# Antibody variants against a BrnT family toxin

A tryptophan on a strand of the target, with its broad aromatic ring, is the landmark of a site that also holds helical phenylalanines and acidic loops. The target is a BrnT family toxin from an Anaerolineales bacterium, possibly one domain of it, and the binder is an antibody Fv. All structures are computed, and every verdict on binding comes from a prediction about the interface, not a measurement.

Target: MEFEWDEQKAQGNILKHRIHFRQVIPAFFDPFRLEYADPEQSEERIRLIGQVQGRIVFVVYTWRGDAVRIISARKATKDEREKYNAG

Starting design: VH: QVQLVQSGAEVKKPGASVKVSCKASGYLFLVYLIHWVRQAPGQGLEWMGRIIVVVGITKYAPRLQDRVTMTRDTSTSTVYMELSSLRSEDTAVYYCASAWEGEYYWGQGTTVTVSS VL: DVVMTQSPLSLPVTLGQPASISCKSSQSLVDSDGRNYLNWFQQRPGQSPRRLIYQASIRVPGVPDRFSGSGSGTDFTLKISRVEAEDVGVYYCLQDFYDPRLFGQGTRLEIK

Predicted structure:
Amino acid sequence: MEFEWDEQKAQGNILKHRIHFRQVIPAFFDPFRLEYADPEQSEERIRLIGQVQGRIVFVVYTWRGDAVRIISARKATKDEREKYNAG
Amino acid sequence: QVQLVQSGAEVKKPGASVKVSCKASGYLFLVYLIHWVRQAPGQGLEWMGRIIVVVGITKYAPRLQDRVTMTRDTSTSTVYMELSSLRSEDTAVYYCASAWEGEYYWGQGTTVTVSS
Amino acid sequence: DVVMTQSPLSLPVTLGQPASISCKSSQSLVDSDGRNYLNWFQQRPGQSPRRLIYQASIRVPGVPDRFSGSGSGTDFTLKISRVEAEDVGVYYCLQDFYDPRLFGQGTRLEIK
């Protein structure tokens, strides 16, 4: 599975959330991750709640070709962690 | 190693429907995106559509959009392609395929023959 | 819709000689980041297709280095530096930048 992103958005994500997109790649291989469609976007964006090294992250991505294109990444909120742990 | 195993060959009459299954094995939780591609005898490859497995979101080729439906059953790691209102030109080998680490893993193909 | 045109459609080649296959797209396949969404597939007789090249030039792991891809935008080329008997088959380009995804017509490579 291939991953890509806009480099300017990745830099902005570091400034805003202290997370580089590369750091959240392991969440895509979390067998307990939650994924669901983003109902407010015209393109087919997918939200993912998953674990990286004991931390729960929230990732927004889309498909470009056969690559996952990461759009944003941040730490999960309390409610998002509760969804992950309940699931 | 991802493996895609498809259902067996089918013979159908014009106007019928066919439903082909594609079961993923190996690393079950790593199957994200399944494409369906068909090939009529002596012809090239035609992309039919794809399904994003976990969320069930589909996109179909415009030529087939009115007749094709793709679904999944996550409990059995199986995706389905159903083609309705079959015509003789739908005679083809039907493949499911998934991309993994740059490679394309293909099912073995399912021959569908449409004849009167 | 995007039109994908391959040439030649039939390519007889002598063993050990180079081969070159062209794929042209009616619309640009390069995104704003410089990525080209063009794939090359090989289908040997009686087999499922396999991907050789993605993003125009990136060889899939395990594909022999005699296969190479080049090009950008609308014009793409697959080259085989020294054709071997196992290279017999049909070669397809595929664009995956636009929906629907579209294959070229195929190029049948044969040993003459």

Numbering is sequential along each chain. H: and L: mark the antibody's heavy and light chains, and target residues have no prefix. Each variant is built on and compared with the incumbent, the best design so far.

## 1. H:Phe29Ile

H:Phe29Ile, in CDR-H1, is predicted to be neutral, so the starting design remains the incumbent. The phenylalanine rests against target Phe29 and Pro31 and makes a backbone hydrogen bond to Arg33. Isoleucine keeps no lasting contact, suggesting that these interactions are dispensable.

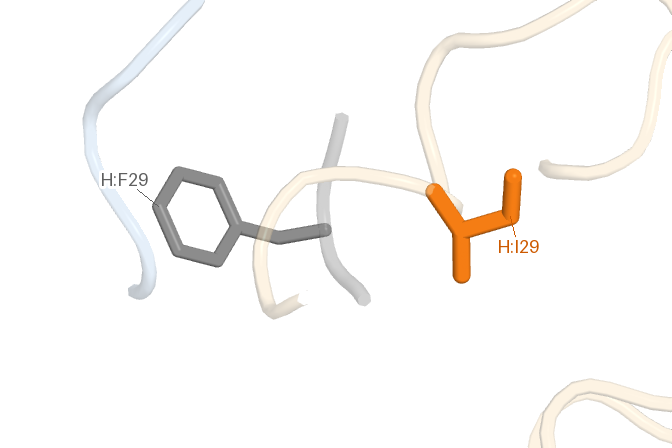
H:Phe29Ile with the old binder laid onto the new pose, old side chain gray and new orange; target residues, blue in the close-ups, are too distant to be drawn here. Here and below, any dashes link polar atoms that lie close in one sampled model; the discussion ignores those that don't recur across predictions.

## 2. L:Asp33Leu

In CDR-L1, L:Asp33Leu leaves computed binding about level and is not kept. The aspartate forms a salt bridge with Arg69 but sits near the like charge of Asp6. Leucine instead lies against Asp6, while L:Tyr37 gains a hydrogen bond to Arg69. Losing an attraction and a repulsion together may roughly balance out.

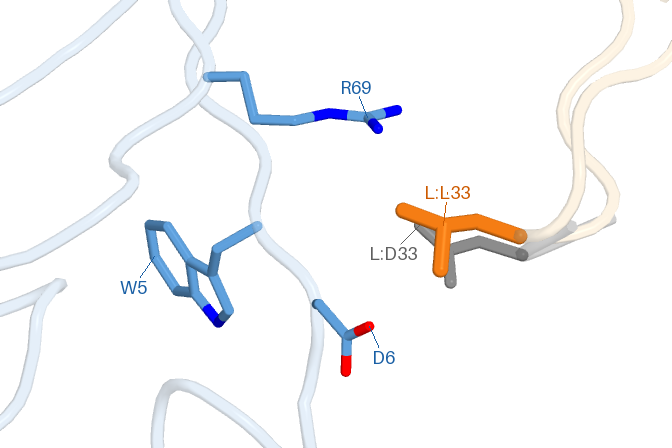
L:Asp33Leu with target Trp5, Asp6 and Arg69.

## 3. H:Val55Asn

H:Val55Asn, in CDR-H2, brings a large predicted loss and is discarded. Valine fits against the strand residues Glu35, Tyr36 and Ile46. The asparagine variant cannot be placed with confidence, so its contacts are uncertain. A polar amide plausibly suits this spot poorly, being costly to bury without hydrogen-bond partners.

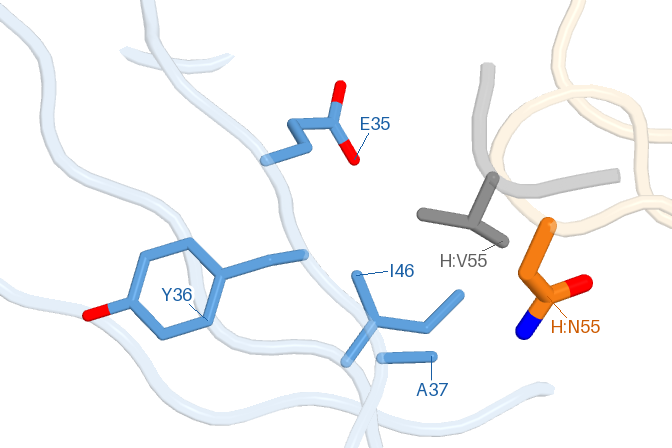
H:Val55Asn with target Glu35, Tyr36, Ala37 and Ile46.

## 4. H:Tyr32Gly

With H:Tyr32Gly in CDR-H1, computed binding goes up, and this variant becomes the incumbent. Tyrosine contacts Met1, Arg33, Glu35 and Trp63, and hydrogen-bonds to Arg33, Glu35 and the Phe28 backbone. Glycine only grazes Met1 and Trp63, but H:Leu28 now reaches target Phe29 and H:Val31 reaches Met1. Despite its many contacts, the large ring may have kept the loop from settling.

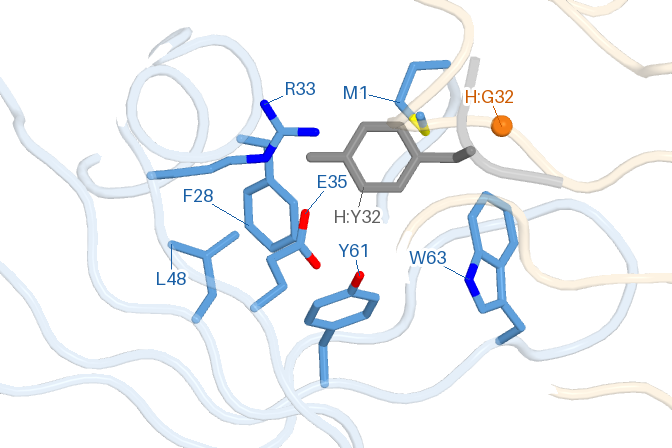
H:Tyr32Gly with target Met1, Phe28, Arg33, Glu35, Tyr61 and Trp63.

## 5. H:Gly32Leu

H:Gly32Leu, at the same position, is predicted to be beneficial and is carried forward. Leucine only brushes Trp63, and H:Leu28 loses its contact with target Phe29, so the contacts do not explain the gain. Leucine may steady the loop better than flexible glycine without the crowding of tyrosine.

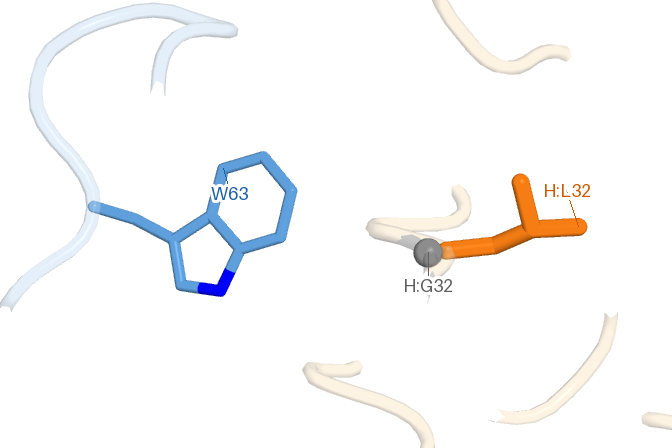
H:Gly32Leu with target Trp63.

## 6. L:Tyr37Lys

The CDR-L1 variant L:Tyr37Lys is predicted to bind more weakly and is dropped. Tyrosine hydrogen-bonds to Glu4 and lies against Arg64 and Gly65, whereas lysine offers only a salt bridge to Glu4. L:Arg35 also loses its packing against Glu4 and its hydrogen bond to the Trp5 backbone, and the H:Gly102 backbone releases Glu2. The added charge apparently cannot replace a ring that bridges separate target segments.

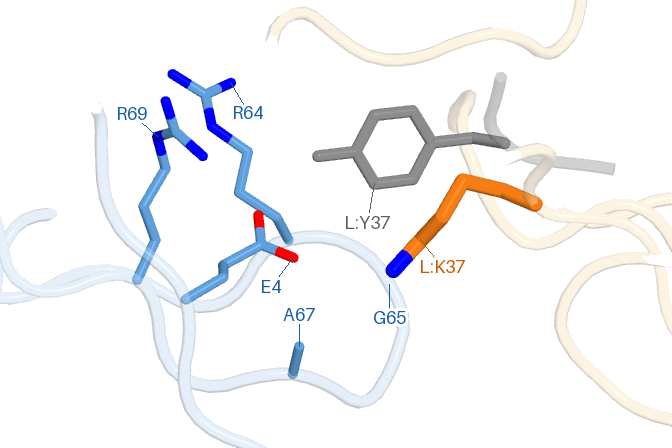
L:Tyr37Lys with target Glu4, Arg64, Gly65 and Arg69.

## 7. H:Leu33Asn and L:Tyr54Asp

Together, H:Leu33Asn in CDR-H1 and L:Tyr54Asp in the framework are predicted to be highly damaging, and neither is kept. Asparagine still meets Trp63, but offers it a polar surface. Aspartate replaces the tyrosine's packing and hydrogen bond to Glu2 with a like charge, and L:Asp99 comes near the similarly acidic Glu44. The hydrogen bond from H:His35 to Asp66 is among other losses. Repulsion and poorer nonpolar packing are both plausible causes, and the pair does not separate them.

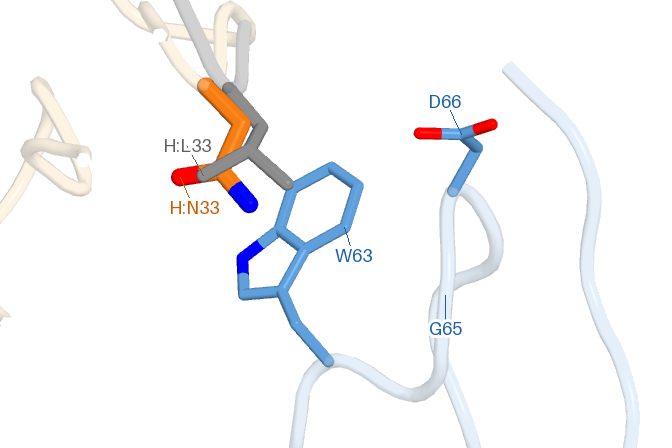
H:Leu33Asn with target Trp63, Gly65 and Asp66.

## 8. H:Leu30Trp and H:Val54Ser

Combining H:Leu30Trp in CDR-H1 with H:Val54Ser in CDR-H2 yields a predicted gain and a new incumbent. Where leucine hardly reaches Arg33, tryptophan lies against Pro31 and Arg33 and hydrogen-bonds to the Phe28 backbone. Serine trades valine's nonpolar contact with Glu35 for hydrogen bonds to Glu35 and Tyr61, and H:Leu28 returns to target Phe29. The broad indole and the small hydroxyl each appear well matched, but neither can take the credit alone.

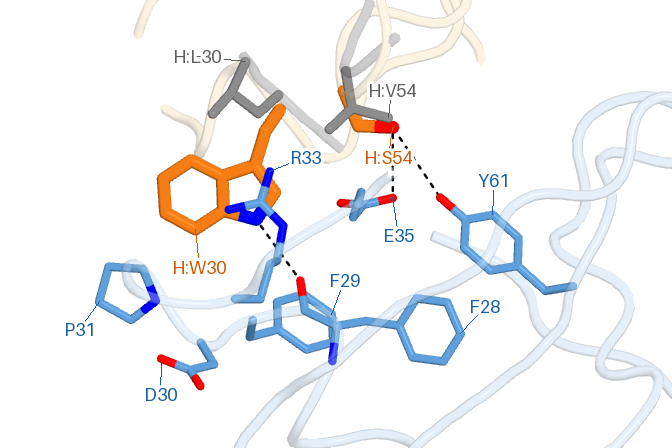
H:Leu30Trp and H:Val54Ser with target Phe28, Pro31, Arg33, Glu35 and Tyr61.

## 9. H:Ile52Asp and L:Asp33Asn

Computed binding goes down sharply with H:Ile52Asp in CDR-H2 and L:Asp33Asn in CDR-L1, so the incumbent stands. Isoleucine's packing against Ile46 and Trp63 gives way to a hydrogen bond to Trp63. L:Asn33 exchanges the Arg69 salt bridge for a hydrogen bond to the Trp5 backbone, and CDR-H1 loses contacts with target Phe28 and Phe29. Since leucine was tolerated at L:33, a charge on the hydrophobic patch is the likelier cause, though it is not tested alone.

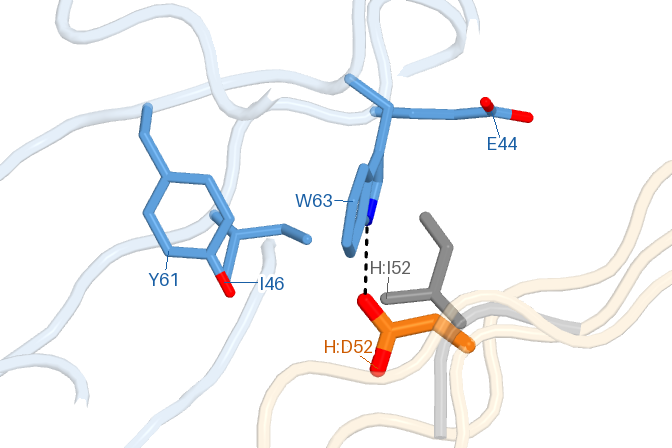
H:Ile52Asp with target Glu44, Ile46, Tyr61 and Trp63.

## 10. H:Tyr27Gln and H:Lys59Arg

H:Tyr27Gln in CDR-H1, paired with H:Lys59Arg in CDR-H2, is predicted to be deleterious and is set aside. Neither residue at H:27 holds a persistent target contact. Arginine forms a salt bridge with Glu44, which lysine scarcely reaches. However, H:Trp30 loses Pro31 and its bond to Phe28, gaining a backbone bond to Arg33, and H:Leu28 leaves target Phe29. A shift in CDR-H1 may outweigh the new ion pair.

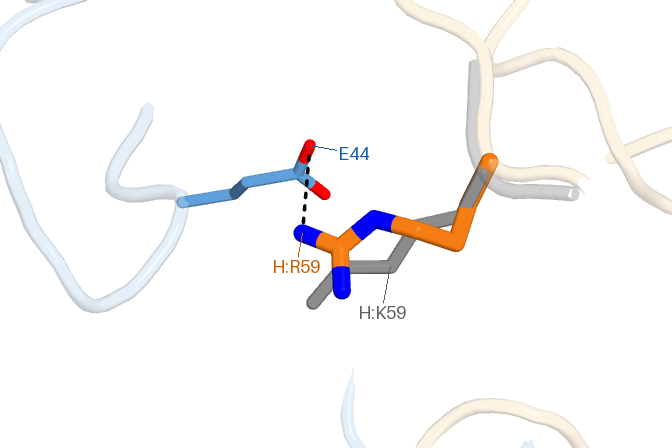
H:Lys59Arg with target Glu44.

## 11. H:Trp30Tyr and L:Arg35Phe

A large predicted loss follows H:Trp30Tyr in CDR-H1 and L:Arg35Phe in CDR-L1, and both are discarded. Tyrosine only skims Arg33, reproducing neither the Pro31 contact nor the bond to Phe28. Phenylalanine escapes arginine's like-charge approach to Arg69, but gives up the salt bridge and close fit with Glu4. H:Ser54 also loses its bond to Tyr61. Both chains lose contacts, so either change could be responsible.

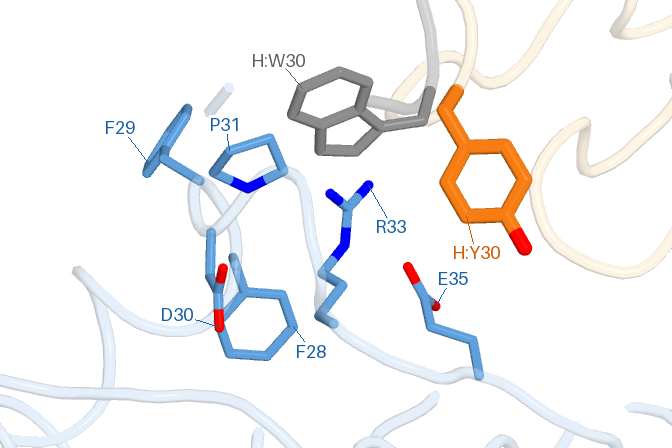
H:Trp30Tyr with target Phe28, Phe29, Pro31 and Arg33.

## 12. H:Trp30Leu and H:Ile52Met

The variant with H:Trp30Leu in CDR-H1 and H:Ile52Met in CDR-H2 is predicted to bind much more weakly and is not retained. Leucine makes only glancing contact with Arg33 and Glu35, while methionine preserves the packing against Ile46 and Trp63. H:Ser54 presses against Glu35 but again loses Tyr61. The contacts point toward the missing indole, although the more flexible methionine may contribute.

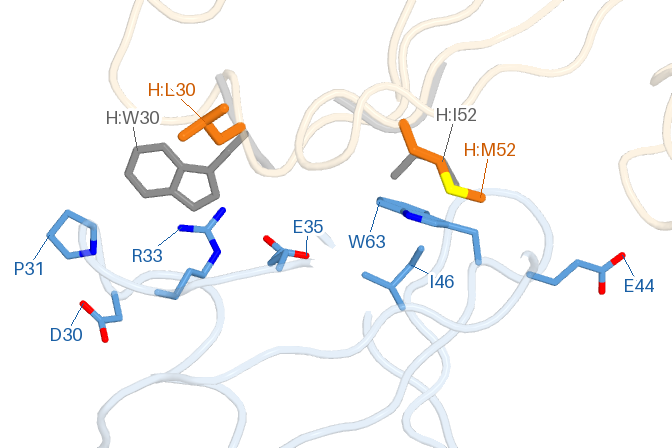
H:Trp30Leu and H:Ile52Met with target Pro31, Arg33, Glu35, Ile46 and Trp63.

## 13. L:Arg101Asn

L:Arg101Asn, in CDR-L3, is predicted to be tolerated but brings no advantage, leaving the incumbent in place. Arginine lies against Gly65, hydrogen-bonds to its backbone and pairs with Asp66. Asparagine holds none of these contacts. They may be redundant, since H:His35, H:Tyr104 and L:Arg51 also engage Asp66.

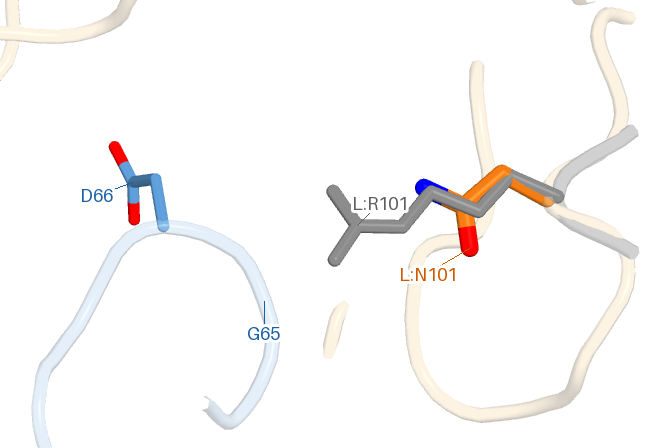
L:Arg101Asn with target Gly65 and Asp66.

## 14. H:Trp100Leu

Computed binding is essentially unchanged by H:Trp100Leu in CDR-H3, which is not adopted. Tryptophan rests on Met1, whereas leucine just grazes it, and H:Tyr27 gains a hydrogen bond to the Met1 backbone. That bond may compensate, or the packing at the target's terminus may matter little.

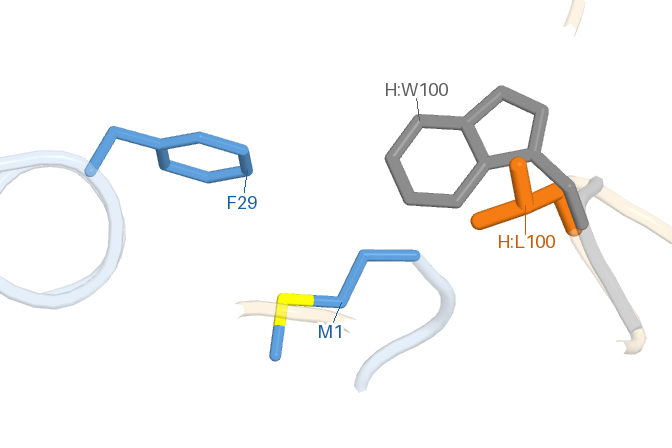
H:Trp100Leu with target Met1 and Phe29.

## 15. H:Trp30Val and H:Val31Trp

H:Trp30Val with H:Val31Trp, which moves the tryptophan one step along CDR-H1, gives a predicted loss and is dropped. H:Trp31 keeps the contacts with Met1 and target Phe29, reaches Arg33 and takes over the bond to Phe28. H:Val30, however, hardly meets Arg33 and leaves Pro31 uncovered. H:Leu28 loses target Phe29, and H:Ser54 loses Tyr61. The relocated indole seems to be only a partial substitute.

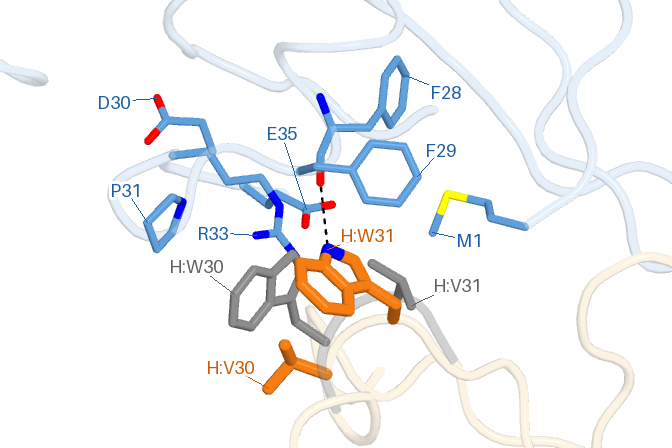
H:Val31Trp and H:Trp30Val with target Met1, Phe28, Phe29, Pro31 and Arg33.

## The best design and what the target favors

The best design is variant 8, which differs from the start by H:Leu30Trp, H:Tyr32Leu and H:Val54Ser. It is predicted to bind much more tightly than the start, with a confidently modelled interface.

Final design: VH: QVQLVQSGAEVKKPGASVKVSCKASGYLFWVLLIHWVRQAPGQGLEWMGRIIVSVGITKYAPRLQDRVTMTRDTSTSTVYMELSSLRSEDTAVYYCASAWEGEYYWGQGTTVTVSS VL: DVVMTQSPLSLPVTLGQPASISCKSSQSLVDSDGRNYLNWFQQRPGQSPRRLIYQASIRVPGVPDRFSGSGSGTDFTLKISRVEAEDVGVYYCLQDFYDPRLFGQGTRLEIK

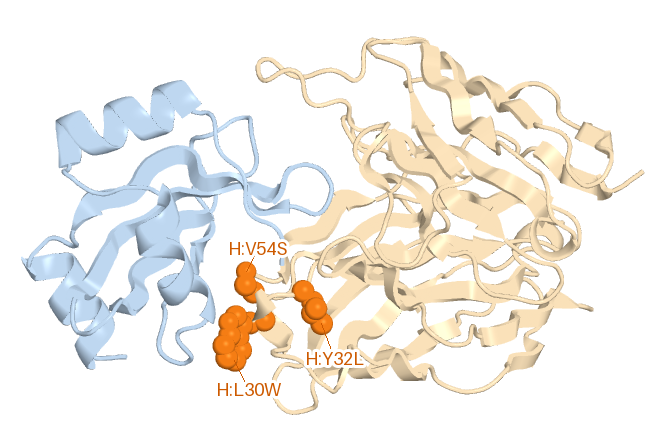
The whole final complex, target pale blue and binder pale orange, with side chains that differ from the start as orange spheres.

The predictions favor nonpolar side chains over the strand surface around Tyr36, Ile46 and Trp63. The clearest case is valine at H:55, with paired changes also pointing to isoleucine at H:52 and leucine at H:33. At H:32, leucine is preferred to glycine, and both to tyrosine.

They also favor tryptophan at H:30, against Pro31, Arg33 and the Phe28 backbone, together with serine at H:54, bonded to Glu35 and Tyr61. Every variant that removes this tryptophan is predicted to bind more weakly, although each carries a second change.

Along the acidic N-terminal loop, the models prefer tyrosine to lysine at L:37 and, less certainly, support arginine at L:35 and tyrosine at L:54. H:29, H:100, L:33 and L:101 each tolerate the single change tried.

The predictions argue against polar or charged groups on the hydrophobic patch, probably against an acid beside Glu2, and against sacrificing a good fit for an extra salt bridge.